# Mutations in an antibody Fv modelled against a Stigmatella acyl carrier protein

Target, acyl carrier protein from Stigmatella (possibly a single domain): MTRDEIRSKVMQIAAEIFELEPEALLGDKHIVDELGATSVLRLEFIVMLERGFKFQFNPEEIEVAQNLNEVVDVVEKLLRGKGS

Starting Fv: VH: DVQLQESGPSLVKPSQTLSLTCSVTGDSVSSSAWSWIRKFPGNRLEYMGYVLYDYPPIYNPSLKSRISITRDTSKNQYYLDLNSVTTEDTATYYCANINRDYWGQGTLVTVSA VL: DIVLTQSPATLSVTPGNSVSLSCRASQSVSKQLHWYQQKSHESPRLLIKFASKRESGIPSRFSGSGSGTDFTLSINSVETEDFGMYFCQQSFTLLLTFGGGTKLEIK

A model of the two together, with the target as the first chain:
Amino acid sequence: MTRDEIRSKVMQIAAEIFELEPEALLGDKHIVDELGATSVLRLEFIVMLERGFKFQFNPEEIEVAQNLNEVVDVVEKLLRGKGS
Amino acid sequence: DVQLQESGPSLVKPSQTLSLTCSVTGDSVSSSAWSWIRKFPGNRLEYMGYVLYDYPPIYNPSLKSRISITRDTSKNQYYLDLNSVTTEDTATYYCANINRDYWGQGTLVTVSA
Amino acid sequence: DIVLTQSPATLSVTPGNSVSLSCRASQSVSKQLHWYQQKSHESPRLLIKFASKRESGIPSRFSGSGSGTDFTLSINSVETEDFGMYFCQQSFTLLLTFGGGTKLEIK
């Protein structure tokens, strides 16, 4: 998947979870402060990302992201894999 | 319009299982997180646990050996089972979706001999 | 578990006066702290989310402040319908917890 495809899917999932139109989401909005993401809502978001990308994410790896742009970065990194 | 309604017995004997049903209209129990919360006679609130999609239920550790939260998507209901109750489990029980600020009206369950 | 300690346990006030209710967390919850009102025979009602964001339909006499471990709910010019229980609740961890509550009663 390209980064644009990853971003589009992340934003679509976020719009569903936060009950917003995709065009109202800005990637630099703080997930907690501006999107209203409680711990439970963030877990719901992670579950929906796993289902959408068909990939199991470690919640700790996703939860370090403070905005949707950072979520896109983390998802891209994990999907492309990385060697140690 | 989303509505949550608790149903079940108002009186349960010690050592029995307390079983409650939350009936949901206007939203689906197959999405989002669906919780049980109780208020004790001294007005203390306790978050008991929740179910979220296919993710394993999250339970309050103080209840983990006694609690089960399940759902039936065909009936759009979710359930609380609390085993081996004592008089200390006397409380008003609420079903809720905290993230959407939906609450049932609450049901008082008294545990007494 | 994050313990939320509310003080005072009971607050007696004459209508028209202003009050502040305290909630202290055992560890930082950032701004993941919410305030609920519960009147007799009613379900809890969300007043303030994320420490300071007033919920739609909540009168402007209610306000919240704080971050980290120390939070305050303020009620400017208390009205008779404001008497009841007030709870803080944190959403920082997956196990949500409530404070012990403050009962606001008529003096």

The site centres on a helix running through Ser39, Val40, Leu41, Arg42, Leu43, Glu44, Val47 and Met48. Beside it lie Val32 and the loop residues Glu19, Gly36, Ala37 and Thr38. Binder residues carry H: (heavy chain) or L: (light chain), and target residues have no prefix. Numbering is sequential along each chain and follows no antibody scheme.

All structures, and all gains, losses and ties in binding, are computed rather than measured. Each variant is made from the running best and compared with it.

## Variant 1

H:p.Val29Ile alters a CDR-H1 residue with no stable target contact, and L:p.Phe92Lys a CDR-L3 residue that grazes Ser39 and Arg42. Predicted affinity is about the same, and the starting design remains the running best. H:Ile29 stays off the target and L:Lys92 grazes the same residues, so little seems to rest on either side chain.

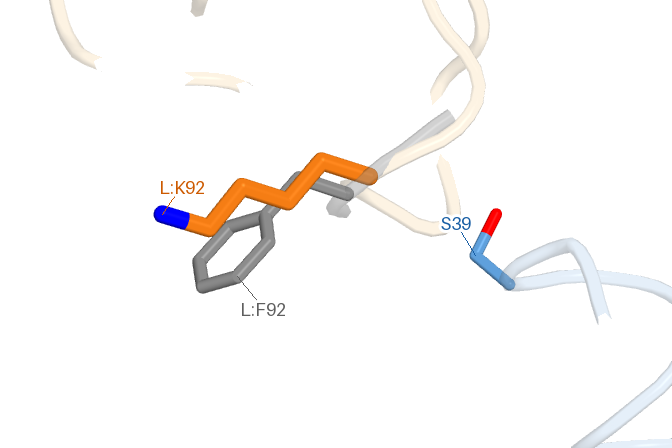
L:p.Phe92Lys beside Ser39, with the old side chain in gray, the new in orange and the target residue in blue. Only one of the repeated predictions is pictured each time, with dashes for its possible hydrogen bonds; the text follows the consensus of the predictions, so the two can differ.

## Variant 2

H:p.Leu52Glu, H:p.Asn99Ile, H:p.Arg100Glu and L:p.Ser91Thr come together. H:Leu52 lies against Leu43 and Glu44, H:Asn99 hydrogen-bonds to Thr38 and touches Val40 and Leu41, and H:Arg100 forms a salt bridge with Glu19. L:Ser91 rests on Thr38 and hydrogen-bonds through its backbone to Ser39.

Computed binding goes down sharply, and the set is dropped. No reliable binding pose emerges. Placing carboxylates near Glu44 and Glu19 could cause repulsion, but no single mutation can be blamed.

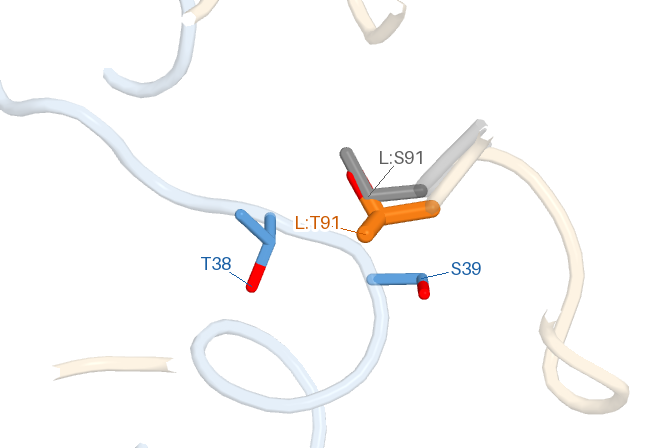
L:p.Ser91Thr with Thr38 and Ser39, overlaid on the earlier design's pose.

## Variant 3

H:p.Leu52Tyr and H:p.Asn99Ile revisit the same heavy-chain contacts, joined by L:p.Gln32Arg and L:p.Leu94His. L:Gln32 touches Val32 and hydrogen-bonds to the Ala37 backbone, while L:Leu94 sits on Ser39 and Leu43.

The variant ranks far lower and is discarded. Its placement on the target is uncertain. Repulsion between L:Arg32 and Arg42 is one candidate cause, and H:Ile99, shared with variant 2, is another.

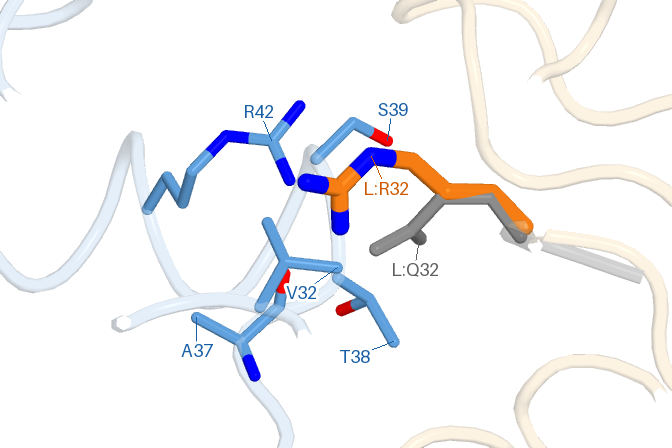
L:p.Gln32Arg with Val32, Ala37, Thr38, Ser39 and Arg42, overlaid on the earlier design's pose.

## Variant 4

H:p.Ala33Ile enlarges a CDR-H1 residue that lightly touches Val40 and Glu44. The mutation is predicted to impair binding and is not kept.

H:Ile33 packs against Val40, H:Tyr55 shifts from Val47 to Pro59, and L:Gln32 reaches Thr38. However, H:Tyr50 loses Val40, and H:Asn99 loses its hydrogen bond to Thr38. The branched side chain probably crowds a space that its neighbours already serve.

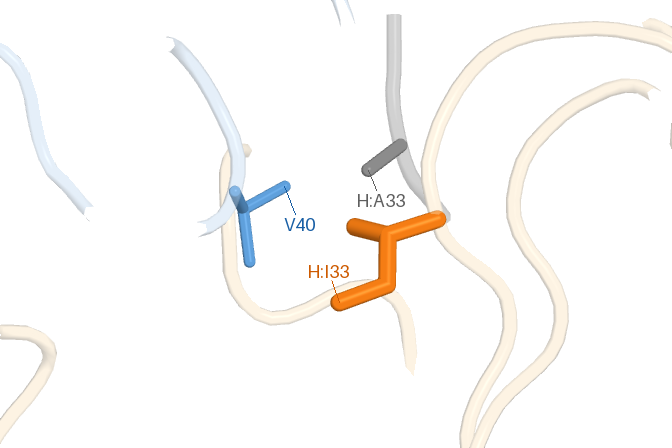
H:p.Ala33Ile beside Val40.

## Variant 5

H:p.Tyr53Asn removes a CDR-H2 ring that covers Glu44, Val47 and Met48 and hydrogen-bonds to Glu44. L:p.Leu96Arg replaces a CDR-L3 contact with Val40.

Predicted affinity is much lower, and the starting design stands. The model finds no convincing pose. Losing broad aromatic packing and putting a long, charged side chain against a valine are both plausible causes.

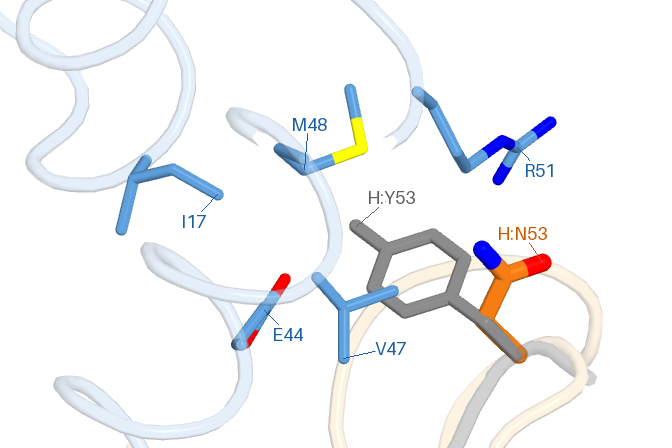
H:p.Tyr53Asn with Ile17, Glu44, Val47, Met48 and Arg51, overlaid on the earlier design's pose.

## Variant 6

H:p.Leu52Ala trims the side chain lying on Leu43 and Glu44. Computed binding is essentially unchanged, so the leucine stays.

H:Ala52 makes no lasting contact, and H:Tyr53 loses its hydrogen bond to Glu44. Neighbours appear to compensate: H:Tyr50 reaches Leu43, and the H:Ala33 backbone bonds to Glu44.

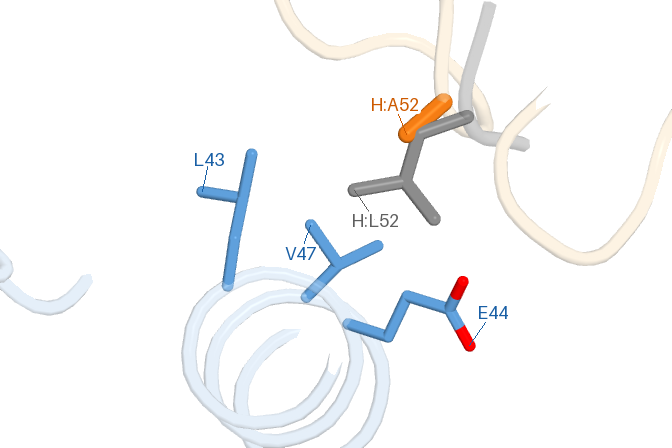
H:p.Leu52Ala with Leu43, Glu44 and Val47.

## Variant 7

H:p.Tyr55Arg replaces a CDR-H2 ring resting on Leu43 and Val47. L:p.Gln32Glu adds a negative charge to the CDR-L1 residue that meets Val32 and the Ala37 backbone. Predicted affinity is higher, and this variant becomes the running best.

H:Arg55 keeps the tyrosine's packing partners, presumably through its aliphatic stem. L:Glu32 forms a salt bridge with Arg42 and hydrogen-bonds to the Ser39 backbone, and L:Leu94 gains Val40. An acid suits both the arginine and the exposed amides typical of a helix's start. This is a likely source of the gain, although the mutations are not tested apart.

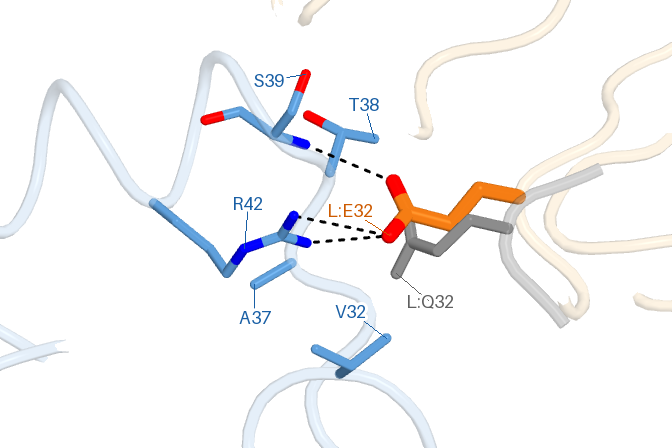
L:p.Gln32Glu with Val32, Ala37, Thr38, Ser39 and Arg42.

## Variant 8

H:p.Leu52Phe is paired with H:p.Asn99Ser. In the running best, H:Leu52 contacts Leu43, Glu44 and Val47, while H:Asn99 only brushes Thr38, Val40, Leu41 and Glu44. The pair ranks about level and is not adopted.

H:Phe52 retains only Leu43. H:Ser99 packs against Leu41 and hydrogen-bonds to Glu44, and H:Arg100 bonds to the Ile17 backbone. These gains may be offset as H:Arg55 leaves Leu43 and L:Leu96 leaves Val40.

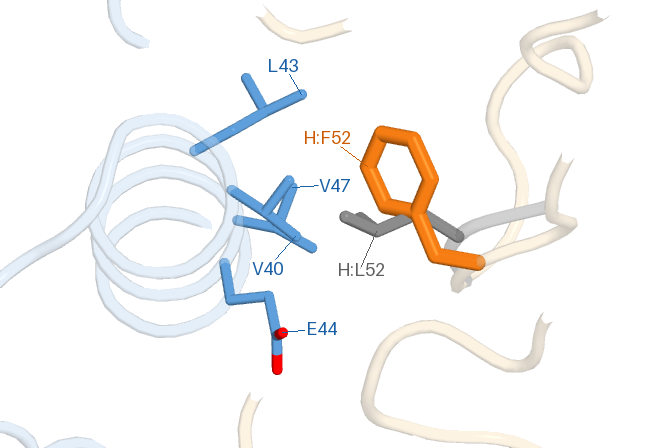
H:p.Leu52Phe with Val40, Leu43, Glu44 and Val47.

## Variant 9

L:p.Leu96Ala shortens a CDR-L3 side chain that presses on Val40. Computed binding goes up, and the mutation joins the running best.

L:Ala96 has no persistent target contact. H:Arg100 gains a hydrogen bond to the Ile17 backbone, while H:Arg55 loses its packing on Val47. The contacts do not clearly explain the gain, though relief of crowding around Val40 would fit variants 4 and 5.

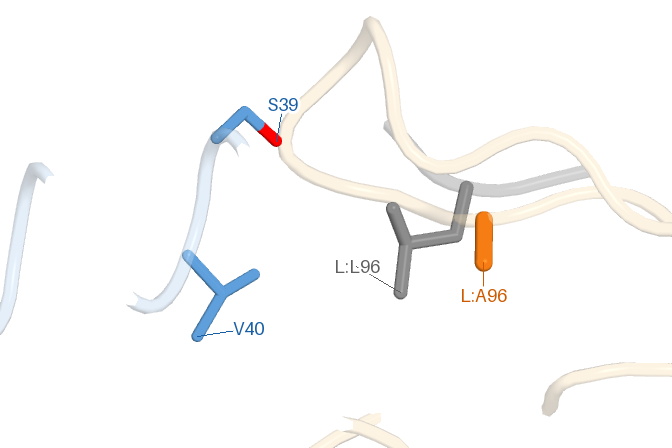
L:p.Leu96Ala with Ser39 and Val40.

## Variant 10

H:p.Leu52Phe returns at the contact with Leu43 and Glu44, now alongside L:p.Phe92Tyr at the slight contact with Ser39 and Arg42. Predicted affinity hardly moves, and neither mutation is retained.

H:Phe52 adds Val40 just as H:Tyr50 loses it, which suggests an even trade. H:Tyr53 gains a hydrogen bond to Glu44, and L:Tyr92 merely skims Ser39.

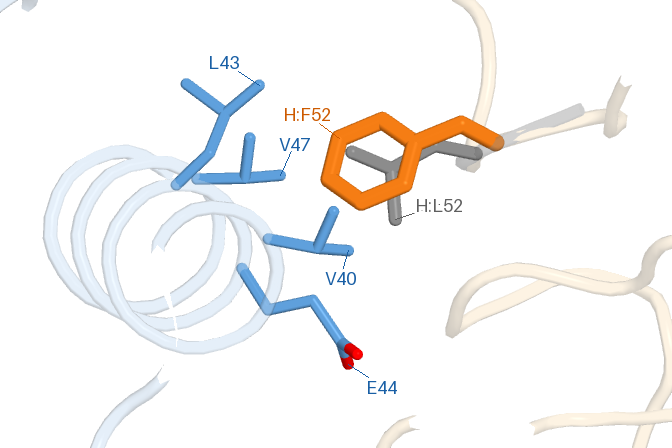
H:p.Leu52Phe with Val40, Leu43, Glu44 and Val47.

## Variant 11

This variant combines H:p.Arg55Lys, L:p.Glu32Gln, L:p.Thr93Leu and L:p.Leu94Gln. H:Arg55 grazes Leu43 and Val47, and L:Glu32 engages Val32, Arg42 and the Ser39 backbone. The L:Thr93 backbone bonds to Ser39, and L:Leu94 covers Ser39, Val40 and Leu43.

The set is predicted to impair binding and is dropped. L:Gln32 returns to the Ala37 backbone, without the salt bridge. H:Lys55, L:Leu93 and L:Gln94 make only glancing contacts. The loss of charge pairing, hydrogen bonding and nonpolar packing could each contribute.

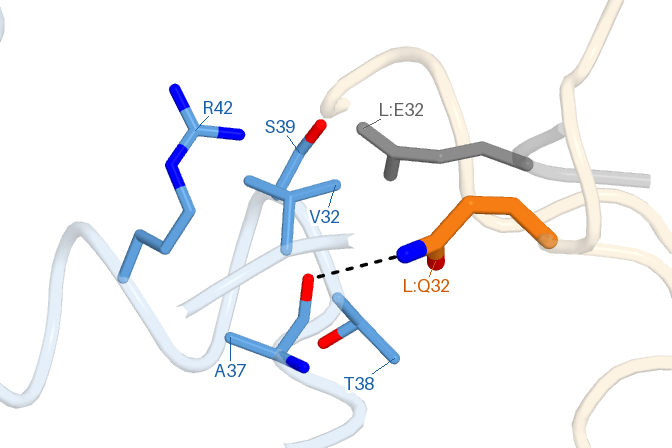
L:p.Glu32Gln with Val32, Ala37, Thr38, Ser39 and Arg42.

## Variant 12

H:p.Ser32Gly, H:p.Asn99Ser, L:p.Ser30Gly and L:p.Lys31Ser all shrink side chains. H:Ser32 hydrogen-bonds to Glu44, and H:Asn99 here bonds to Thr38 and touches Val40 and Leu41. L:Ser30 and L:Lys31, in CDR-L1, have no stable target contact.

The variant ranks higher, and the whole set is carried forward. L:Ser31 gains a hydrogen bond to Asp33, and H:Ser99 keeps Leu41. H:Gly32 only brushes Glu44, and L:Gly30 stays clear of the target. The new bond and reduced bulk may outweigh the lost bonds, but credit cannot be assigned to any one mutation.

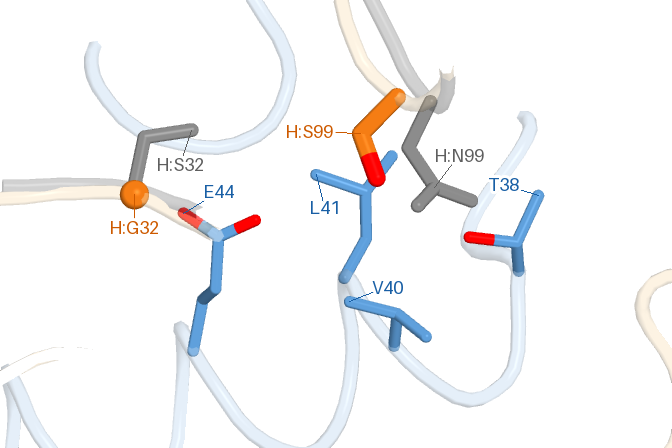
H:p.Asn99Ser and H:p.Ser32Gly with Thr38, Val40, Leu41 and Glu44.

## Variant 13

H:p.Tyr50Val removes the CDR-H2 ring on Val40, and L:p.Leu94Ser replaces the leucine over Ser39, Val40 and Leu43. Computed binding goes down, and both are set aside.

H:Val50 falls short of the target. L:Ser94 hydrogen-bonds to Ser39, but L:Ser91 and L:Thr93 each lose a backbone bond to that residue. The new polar contacts apparently cannot make up for this and for uncovering Val40 and Leu43.

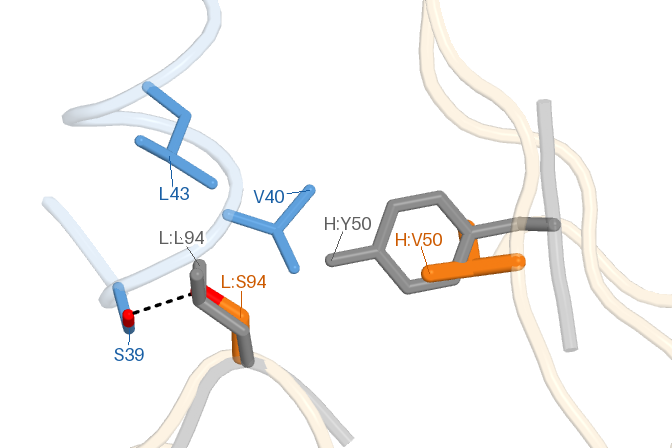
L:p.Leu94Ser and H:p.Tyr50Val with Ser39, Val40 and Leu43.

## Variant 14

H:p.Tyr102Lys alters a CDR-H3 residue without a lasting target contact. L:p.Glu32Asn shortens and neutralises the partner of Val32, Arg42 and the Ser39 backbone. Predicted affinity is lower, and the running best is unchanged.

H:Lys102 stays off the target, while L:Asn32 only skims Val32, Ala37 and Thr38. H:Ser99 trades Leu41 for a hydrogen bond to Glu44, and a backbone bond to Ser39 passes from L:Thr93 to L:Phe92. As in variant 11, the missing salt bridge is a likely contributor.

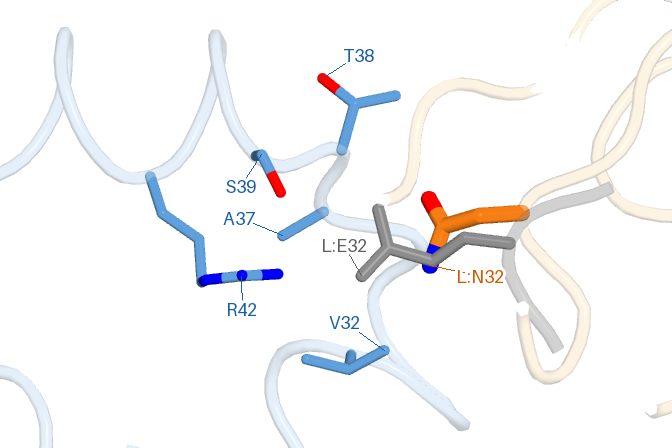
L:p.Glu32Asn with Val32, Ala37, Thr38, Ser39 and Arg42.

## Variant 15

H:p.Gly32Arg adds a long side chain where glycine brushes Glu44, and L:p.His34Thr replaces a light contact with Thr38. The pair ranks lower and is not kept.

H:Arg32 forms a salt bridge with Glu19 and bonds to the Glu16 backbone. Further hydrogen bonds link H:Ala33 to Glu44, H:Ser99 to Thr38 and H:Tyr102 to Glu19. However, L:Thr34 loses touch with the target, and L:Glu32 loses the Ser39 backbone. Those losses may matter more than exposed polar gains, but the contacts leave the result largely unexplained.

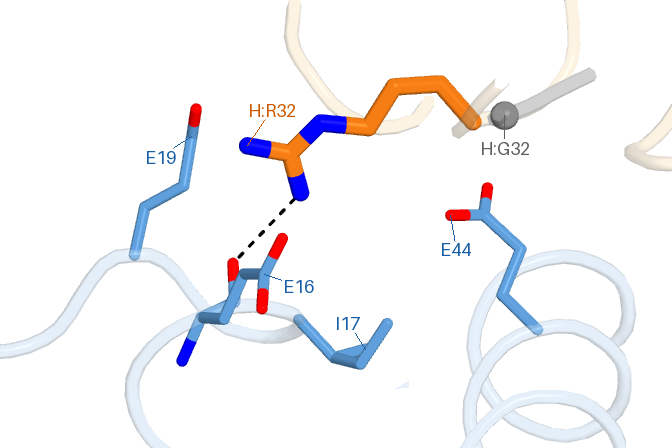
H:p.Gly32Arg with Glu16, Ile17, Glu19 and Glu44.

## Variant 16

H:p.Arg100Ser, H:p.Tyr102Asn, L:p.Lys53Tyr and L:p.Phe92Asn are made together. H:Arg100 lies against Glu19 in a salt bridge, and L:Lys53, in CDR-L2, hydrogen-bonds to the Asp33 backbone. H:Tyr102 has no stable contact, and L:Phe92 grazes Ser39 and Arg42.

Computed binding goes down steeply, and the set is discarded. H:Ser100 and H:Asn102 do not engage the target, L:Tyr53 only brushes Asp33, and L:Asn92 remains peripheral. H:Ser99 gains a bond to Glu44, but L:Leu94 loses Val40. Removing positive charges beside acidic residues is a plausible cause, though it is not isolated.

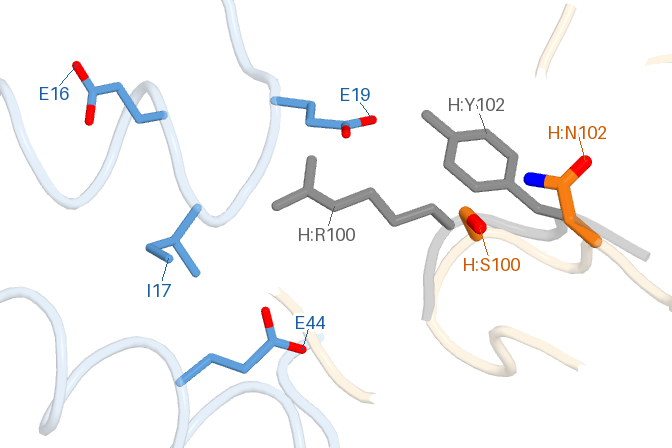
H:p.Arg100Ser and H:p.Tyr102Asn with Glu16, Ile17, Glu19 and Glu44.

## The overall best design

Variant 12 is the overall best, with a confidently modelled interface and a predicted affinity far higher than that of the starting design. It carries H:p.Ser32Gly, H:p.Tyr55Arg, H:p.Asn99Ser, L:p.Ser30Gly, L:p.Lys31Ser, L:p.Gln32Glu and L:p.Leu96Ala.

Final Fv: VH: DVQLQESGPSLVKPSQTLSLTCSVTGDSVSSGAWSWIRKFPGNRLEYMGYVLYDRPPIYNPSLKSRISITRDTSKNQYYLDLNSVTTEDTATYYCANISRDYWGQGTLVTVSA VL: DIVLTQSPATLSVTPGNSVSLSCRASQSVGSELHWYQQKSHESPRLLIKFASKRESGIPSRFSGSGSGTDFTLSINSVETEDFGMYFCQQSFTLLATFGGGTKLEIK

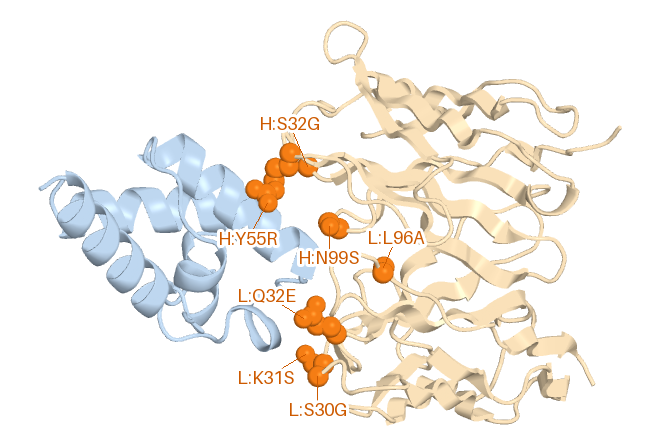
The whole final complex, with the target in pale blue, the binder in pale orange and side chains that differ from the start as orange spheres.

## What the predictions favor

The predictions favor nonpolar cover for the target's helix. H:Tyr50 and L:Leu94 meet Val40, and H:Tyr53 spans Glu44, Val47, Met48 and Arg51. H:Leu52 and H:Arg55 pack on Leu43, although H:52 also tolerates alanine and phenylalanine. Alongside, L:Phe50 covers Val32 and the loop from Gly36 to Thr38.

Around this core, the models favor complementary charges: L:Glu32 with Arg42, H:Arg100 with Glu19, and H:Asp54 with Arg51, the last untested by mutation. The backbones of L:Ser91 and L:Thr93 hold Ser39, while L:Ser31 and L:Lys53 hydrogen-bond to Asp33.

Small side chains are preferred near Val40, where alanine beats leucine at L:96 and isoleucine at H:33, each as a lone mutation. Serine suits H:99, on evidence from combined mutations only. The predictions argue against adding bulk at these positions, stripping the aromatic and leucine cover from the helix, and neutralising or reversing the paired charges. They also caution against adding polar contacts at the expense of the bonds to Ser39.